Student: The surface this antibody Fv covers combines a lysine-rich helix with neighbouring loops and helices on a predicted bacterial 4-carboxymuconolactone decarboxylase.

The target is: MLFTAFFKEAEVDPKEIAKKTGKTAKLYFSTVKEEEKPYNLWRHFDKELAKDMSLYITGQMYAREKIPHQTRQLVTVAALTVLSKPDELKLHTHAALNVGCTKEEIAEVIFQTSIYGGVPAANTALTVLKEVLEERGEE

The starting Fv is: VH: EVQLVESGAEVKKPGSSVKVSCKASGGTFSKDVISWVRQAPGQGLEWMGRIIVSTGSTRYAQKFQGRVTITADESTSTAYMELSSLRSEDTAVYYCARSDELSPENGFDYWGQGTTVTVSS VL: QSALTQPASVSGSLGQSVTISCTGTSSDIGQFLFVSWYQQHPGKAPNLMIYDDERASGVSNRFSGSKSGNTASLTISGLQAEDEADYYCSSFLGDRGFVFGGGTKLTVL

Folding the sequences together gives this model.
């Protein structure tokens, strides 16, 4: 509905958007456990809405090319750190690493957010980073 | 359209360093990820590391960590790979190769012609 | 040695099809579903043929790539003499960069 109207104005082939969505989701989240993916949570309640949200968020927002994936995911880590959303931050810490950000770059972003979101939020984010690195064997 | 031209062949002594250059043309260097890949005589391809030109971010393969330094100069559209403490087993052809920073997973669509580095004792 | 295992050699007759496999661990290929394939003729730089399931620009539709679990495959149909070369798979591993297979020599009989 909203997603369909957005595509119509941009004259984008829906099949190409669906393919781009799938590729970007695999790039970002291939190392995330299936039970931890919000897509599967939404799909449990409404399959069509879960698909529409994925096409919008992943296919239309994350796949935009004005900035590279690395920059986009570091911005996302910063935002989720300040908002103190550890479950979502875990997903995007994996995504940042999967697109080629280093643990040092991710940690530096988290350090800087303490100026705005406070030390407790930064502590939570560093804990998430440590947990993700342990899961990946990259300590 | 993109072309990568590497510096000429080098003959080096063990324990010295070599610095190979890779000049890009025909594209937008600031959007490149430049990797270095080597191939010893009769052997396969071996990824050494890469630099994301736009950010300067580097990552090196574990085997080369501490011996390799990859840099880029946007003003000359040139990437460099320096390998130190050379040994005879570092004798190889050294390729630069590029991928698009927007699709790093797509691999290397353009390659340099290769630079032969010979380390002789 | 190589993180990804390829057969050392494969052969096929003119006009036939061959498939080259590329297998690794979950952490070296299975979790990261982006495999690329390169063709290298003697004395030349490698040339990108396939990335994921797409053909690189200018590559014949005789070349196709696929993947399932921990194994990727390159299929070359309608073999021609110029297909005789070395073939390498590579897996993209995010922050760990890339790994290559050991290479496969294709002989066209």
């Amino acid at each position: 509905m909203l997603f369909t109207a957005f595509f119509k104005e941009a004259e984008v082939d829906p099949k190409e958007i669906a393919k781009k969505t799938g590729k970007t989701a695999k790039l970002y989240f291939s190392t995330v456990k299936e039970e931890e993916k919000p897509y599967n949570l939404w799909r449990h309640f409404d399959k069509e809405l879960a698909k529409d949200m994925s096409l919008y968020i992943t296919g239309q927002m994350y796949a935009r090319e004005k900035i590279p994936h690395q920059t986009r995911q570091l911005v996302t880590v910063a935002a989720l750190t300040v908002l103190s959303k550890p479950d979502e931050l875990k997903l995007h810490t994996h995504a940042a690493l999967n697109v080629g950000c280093t643990k040092e770059e991710i940690a530096e972003v988290i350090f800087q957010t303490s100026i705005y979101g406070g030390v407790p939020a930064a502590n939570t984010a560093l804990t998430v980073l440590k947990e993700v690195l342990e899961e990946r064997g990259e300590e | 359209e993109v072309q990568l031209v590497e510096s000429g062949a080098e003959v080096k002594k063990p324990g010295s360093s070599v610095k190979v250059s890779c000049k890009a043309s025909g594209g937008t260097f600031s959007k490149d990820v430049i990797s270095w890949v080597r191939q010893a005589p009769g052997q396969g391809l071996e990824w050494m590391g890469r630099i994301i030109v736009s950010t300067g971010s580097t990552r090196y393969a574990q085997k080369f960590q501490g011996r390799v330094t990859i840099t880029a100069d946007e003003s000359t559209s040139t990437a460099y790979m320096e390998l130190s403490s050379l040994r005879s087993e570092d004798t190889a052809v050294y390729y630069c190769a590029r991928s698009d920073e927007l699709s790093p997973e797509n691999g290397f669509d353009y390659w340099g012609q290769g630079t032969t580095v010979t380390v002789s004792s | 040695q190589s993180a990804l295992t390829q057969p050392a050699s494969v052969s096929g007759s003119l006009g036939q099809s061959v498939t080259i496999s590329c297998t690794g661990t979950s952490s070296d290929i299975g979790q990261f579903l982006f495999v690329s394939w390169y063709q290298q003729h003697p004395g030349k730089a490698p040339n990108l043929m396939i990335y994921d399931d797409e053909r690189a620009s200018g590559v014949s539709n005789r070349f196709s790539g696929s993947k399932s679990g921990n194994t990727a495959s390159l299929t070359i149909s309608g073999l021609q003499a110029e297909d005789e070369a070395d073939y390498y798979c590579s897996s993209f591993l995010g922050d760990r960069g890339f790994v290559f297979g050991g290479g496969t020599k294709l002989t066209v009989l």

Tutor: All structures and binding effects here are computed, not measured. H: and L: mark the binder's heavy and light chains, unprefixed residues are the target's, and numbering is sequential along each chain. Each step mutates the parent sequence, the best design so far.

Student: Up, down, or flat: how does H:S57I + L:F34Y affect binding?

Tutor: Far down, by prediction. In the parent sequence, H:S57 hydrogen-bonds to the target's E105, and L:F34 lies against K23, K26 and L27. Isoleucine lacks serine's hydroxyl, while tyrosine adds one to a packed ring. Either could hurt, but the variant cannot be placed reliably.

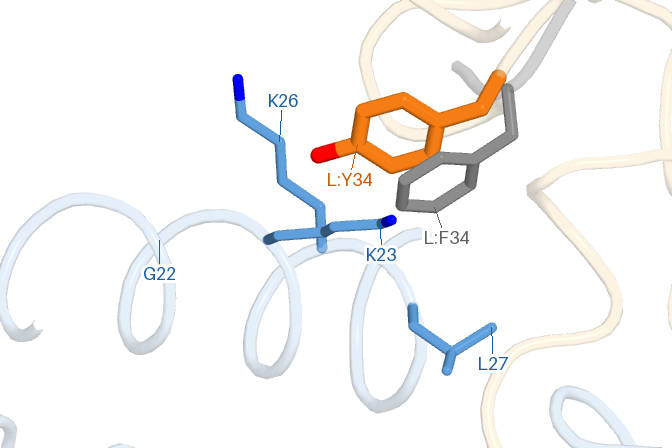
L:F34Y overlaid on the parent pose near K23, K26 and L27, with the old side chain gray, the new one orange and target residues blue. These views use one predicted model apiece and draw its polar contacts as dashes; the discussion ignores those that don't recur across predictions.

Student: What is the impact of L:Q31R on binding strength?

Tutor: Predicted strength decreases sharply. L:Q31 only grazes S30 and T31, and the variant has no dependable pose. Such faint contacts leave the loss unexplained.

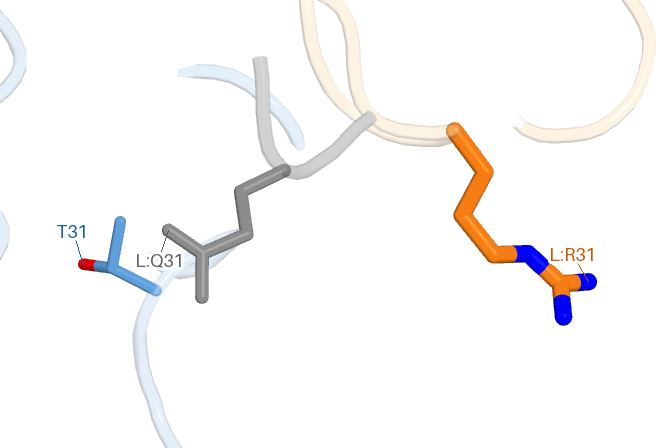
L:Q31R overlaid on the parent pose beside T31.

Student: What's the likely effect of H:R50T + H:L102F?

Tutor: Likely a large loss. H:R50 hydrogen-bonds to the G100 backbone, which threonine probably cannot reach. H:L102 rests against E65 and bonds through its backbone to H69, where a ring might crowd. The variant's placement is uncertain, and the two mutations cannot be judged separately.

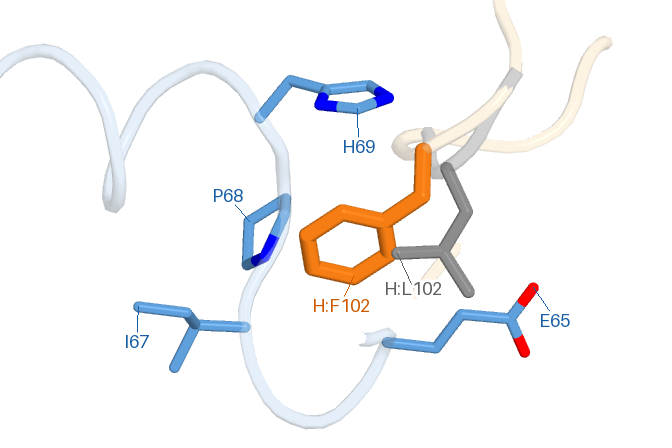
H:L102F overlaid on the parent pose near E65, I67, P68 and H69.

Student: Should L:G94E be avoided?

Tutor: Yes, predicted binding drops steeply, with no trustworthy pose. L:G94 brushes L97, N98 and G100, so there may be little room for a side chain.

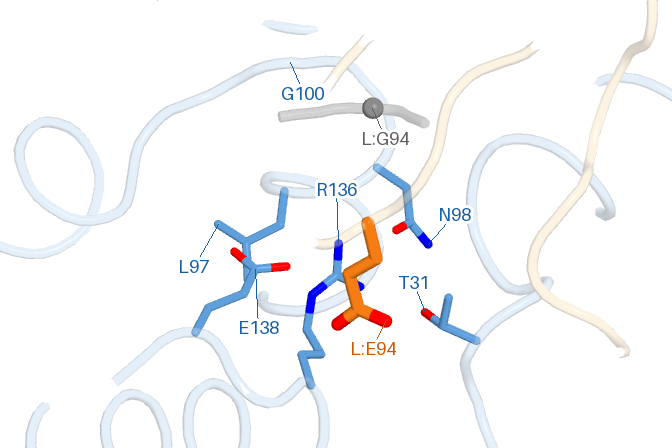
L:G94E overlaid on the parent pose near L97, N98 and G100.

Student: Would H:L102N bind less well than the parent sequence?

Tutor: No, it is predicted to bind better, and it is carried forward. Asparagine keeps both the E65 contact and the backbone bond to H69, while H:K31 gains a hydrogen bond to the E65 backbone. A polar amide plausibly suits a charged neighbour better than leucine does.

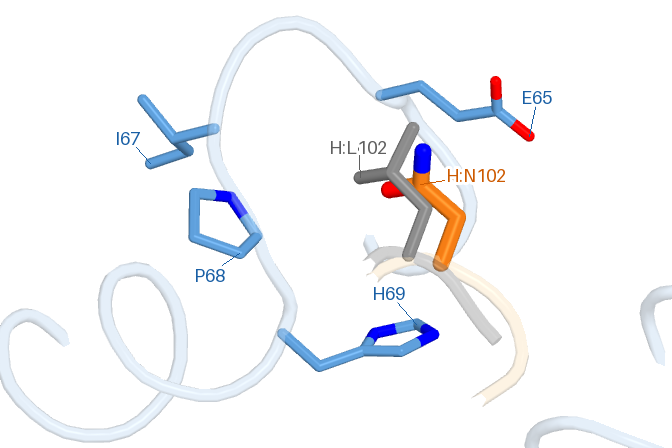
H:L102N beside E65, I67, P68 and H69.

Student: Is binding diminished with L:F34K?

Tutor: Yes, greatly diminished in the prediction, and no reliable pose emerges. The ring now sits against K26 and L27. Lysine presumably sacrifices that packing while bringing positive charge to an already positive helix.

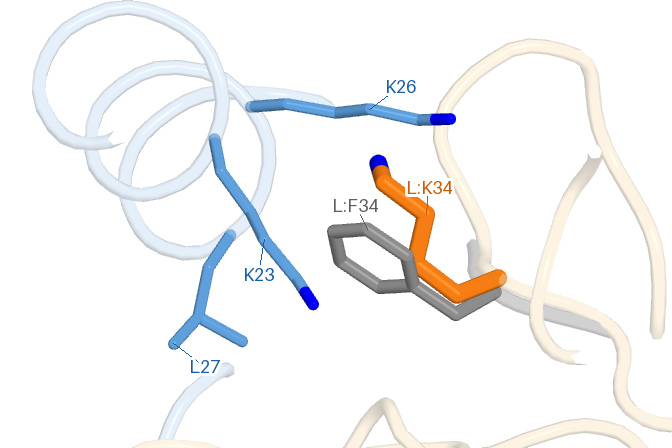
L:F34K overlaid on the parent pose near K23, K26 and L27.

Student: Does H:S103R send binding up, down, or leave it flat?

Tutor: Up, as computed, so it joins the parent sequence. Serine makes no consistent contact, whereas arginine lies against K23, and neighbouring H:P104 now meets L27. Since arginine and lysine are both positive, the benefit may come from reach and packing.

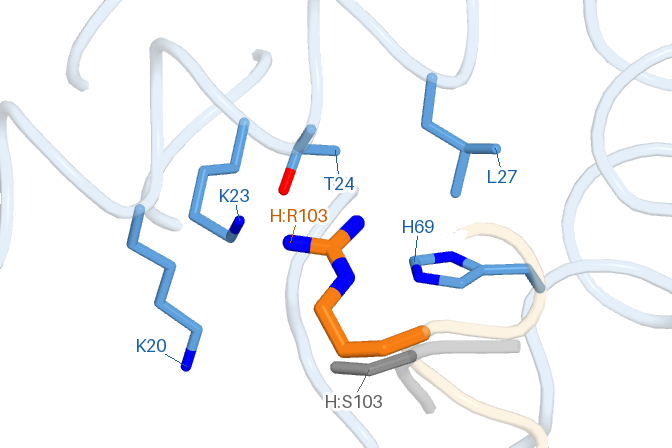
H:S103R near K20, K23, T24 and L27.

Student: What does L:D95A do to binding strength?

Tutor: Predicted strength is essentially unaffected, and aspartate stays. Alanine retains the packing and backbone hydrogen bond with L97. It loses a salt bridge to R136 but also escapes the like charge of E138, which may compensate. Elsewhere, L:L33 loses touch with K26 and S30.

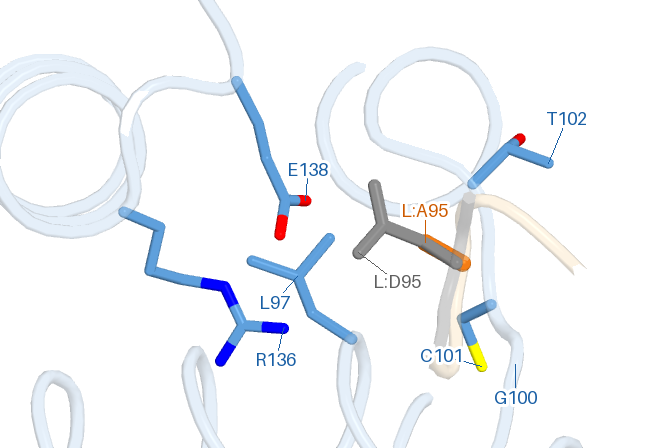
L:D95A near L97, R136 and E138.

Student: What is likely to follow from L:R96E?

Tutor: Likely a large loss in binding. L:R96 rests against E138, so reversing its charge probably creates repulsion, although the variant gives no firm pose to confirm that.

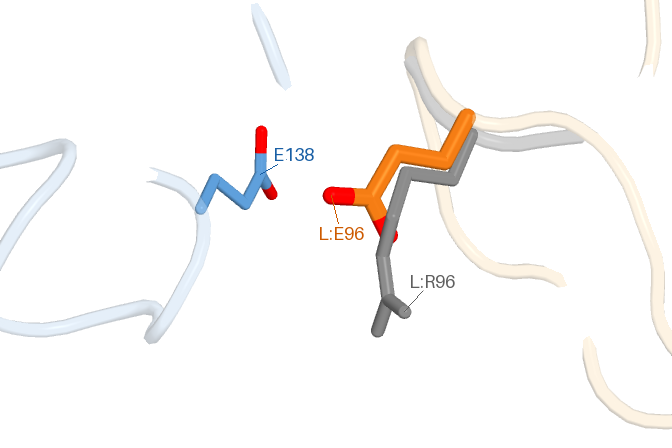
L:R96E overlaid on the parent pose beside E138.

Student: Should H:P104I + L:L33P be avoided?

Tutor: No, the pair boosts predicted binding, and both are kept. H:I104 trades packing against L27 for light contact with Q70 and V99, while L:P33 meets K26 and S30 as leucine does. H:R103 gains a salt bridge to E65, and the L:Q31 backbone bonds to S30, but the bonds from H:K31 to E65 and H:N102 to H69 disappear. Removing one proline and adding another may reshape both loops; neither mutation can be credited alone.

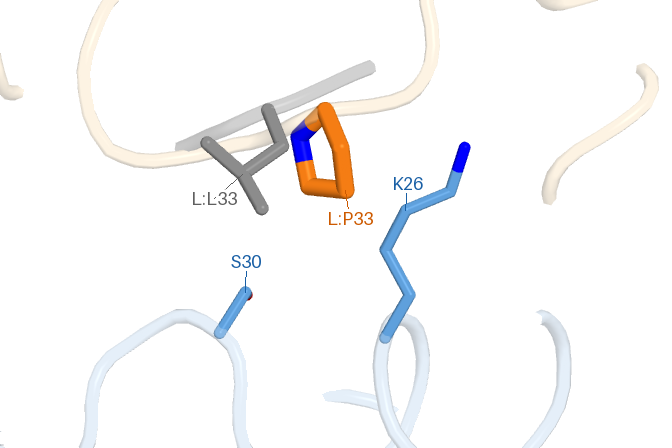
L:L33P beside K26 and S30.

Student: Would H:N102Y + L:G94H bind less well than the parent sequence?

Tutor: Yes, far less well, as modelled. Tyrosine extends the E65 contact with packing and hydrogen bonds at I67 and H69. Histidine replaces glycine's faint contacts by pressing against L27 and N98 and bonding to S30 and the N98 backbone. Yet the binder shifts, separating H:R50 from G100, H:S57 from E105 and H:E101 from P68. The new contacts apparently cannot repay those losses.

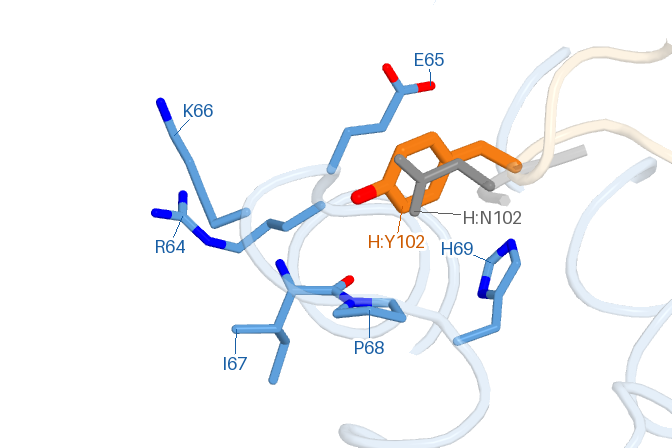
H:N102Y near E65, I67, P68 and H69.

Student: Does L:D95K + L:R96L diminish binding?

Tutor: Yes, severely, by prediction. L:K95 forms a salt bridge with E138 in place of aspartate's with R136, and its backbone bond moves from L97 to N98. L:L96 meets V99 where arginine meets E138. The H:R50 and H:S57 hydrogen bonds vanish again, which probably outweighs the new charge pairing.

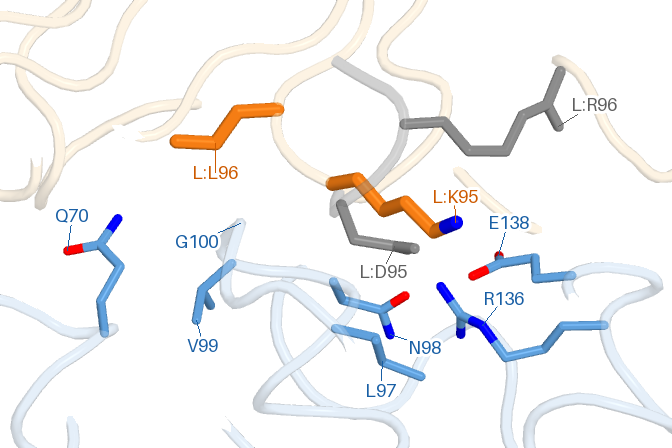
L:D95K + L:R96L near L97, N98, V99, R136 and E138.

Student: Up, down, or flat for H:E101V?

Tutor: Predicted binding goes up, and valine enters the parent sequence. Both residues sit against P68, but a compact hydrophobic side chain plausibly suits proline's ring better than an acid does. K23 also changes partners, leaving L:E54 for a salt bridge with H:E105 and a hydrogen bond with H:N106.

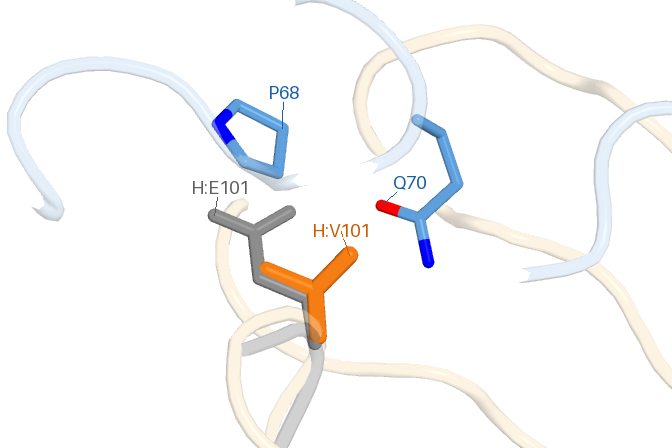
H:E101V beside P68 and Q70.

Student: How does H:R59G affect binding strength?

Tutor: Computed strength hardly changes, so arginine stays. Either residue only skims T102, suggesting that this side chain contributes little.

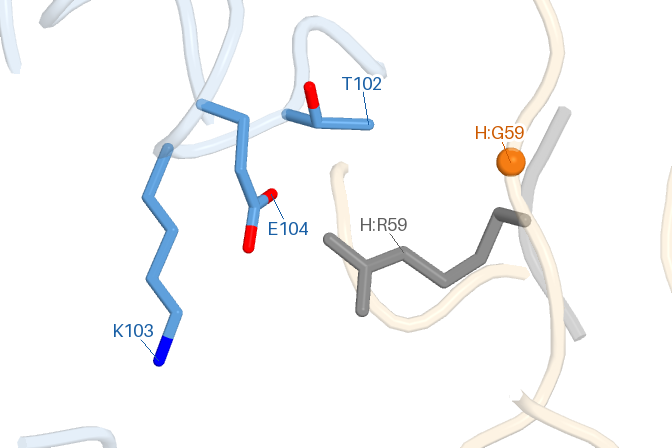
H:R59G near T102, K103 and E104.

Student: What's the likely effect of H:I52S + L:F32Y?

Tutor: Likely no real change, and neither is kept. Serine gives up isoleucine's contact with Q70, while tyrosine stays against T31 and adds a hydrogen bond to R136. K23 leaves H:E105 and H:N106 for salt bridges with L:D52, L:D53 and L:E54. Gains and losses may cancel.

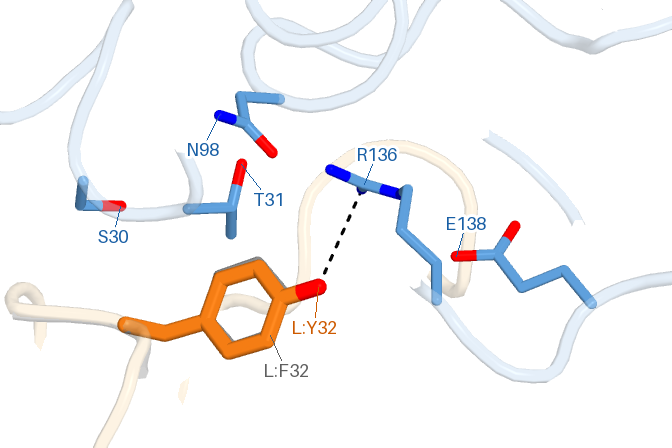
L:F32Y near S30, T31 and R136.

Student: Is L:G94I one to avoid?

Tutor: Yes, predicted binding drops sharply. Isoleucine presses against N98, which glycine only brushes, and the binder shifts. H:R50 loses G100, H:S57 switches from E105 to the G100 backbone, and H:E105 leaves L27. Bulk here seems to displace the wider interface.

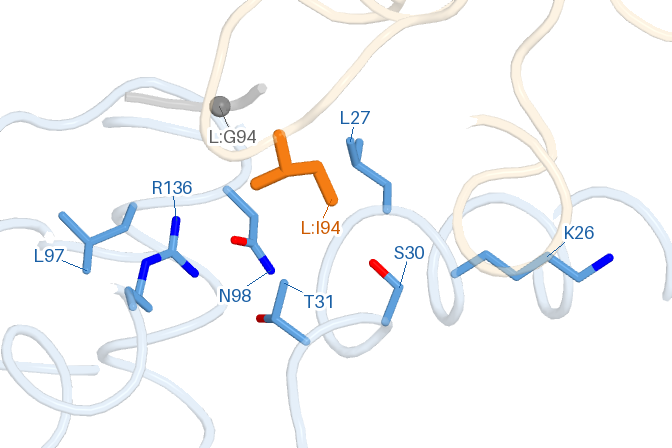
L:G94I near L27, S30, L97 and N98.

Student: Which design comes out best?

Tutor: The one carrying H:E101V + H:L102N + H:S103R + H:P104I + L:L33P. It is predicted to bind far better than the start, with a confidently modelled interface.

Its sequence is: VH: EVQLVESGAEVKKPGSSVKVSCKASGGTFSKDVISWVRQAPGQGLEWMGRIIVSTGSTRYAQKFQGRVTITADESTSTAYMELSSLRSEDTAVYYCARSDVNRIENGFDYWGQGTTVTVSS VL: QSALTQPASVSGSLGQSVTISCTGTSSDIGQFPFVSWYQQHPGKAPNLMIYDDERASGVSNRFSGSKSGNTASLTISGLQAEDEADYYCSSFLGDRGFVFGGGTKLTVL

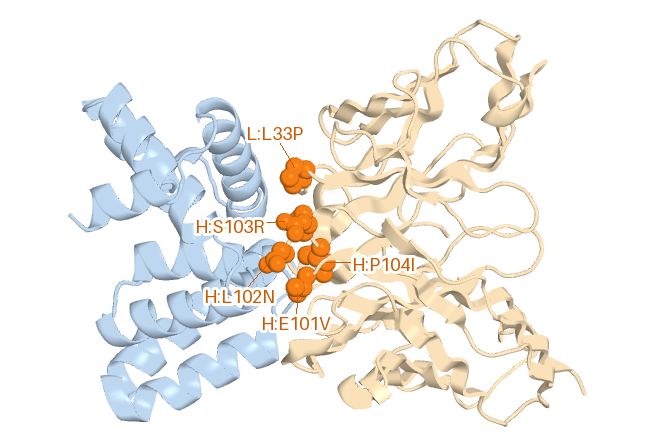
The final complex, with the target pale blue, the binder pale orange and side chains that differ from the start as orange spheres.

Student: What does this target want from a binder?

Tutor: Along the target's E65 to P68 loop, the predictions favor hydrophobic H:V101 against P68, with small, polar H:N102 and long, positive H:R103 at E65. On the lysine-rich helix, they favor nonpolar packing from L:F34 and L:P33, surrounded by acids: H:E105 at K23, L:D52 at K26 and L:E54 at K19. L:P33 and H:I104 are supported only as a pair.

They also favor keeping the hydrogen bonds from H:R50 to G100 and H:S57 to the target's E105, whose loss repeatedly accompanies large predicted drops, along with positive L:R96 beside E138. H:R59 and L:D95 each tolerate a smaller residue. The predictions argue against arginine in place of L:Q31, lysine in place of L:F34, an acid in place of L:R96, and bulk at L:G94, where extra local contacts appear to cost the binder its overall fit.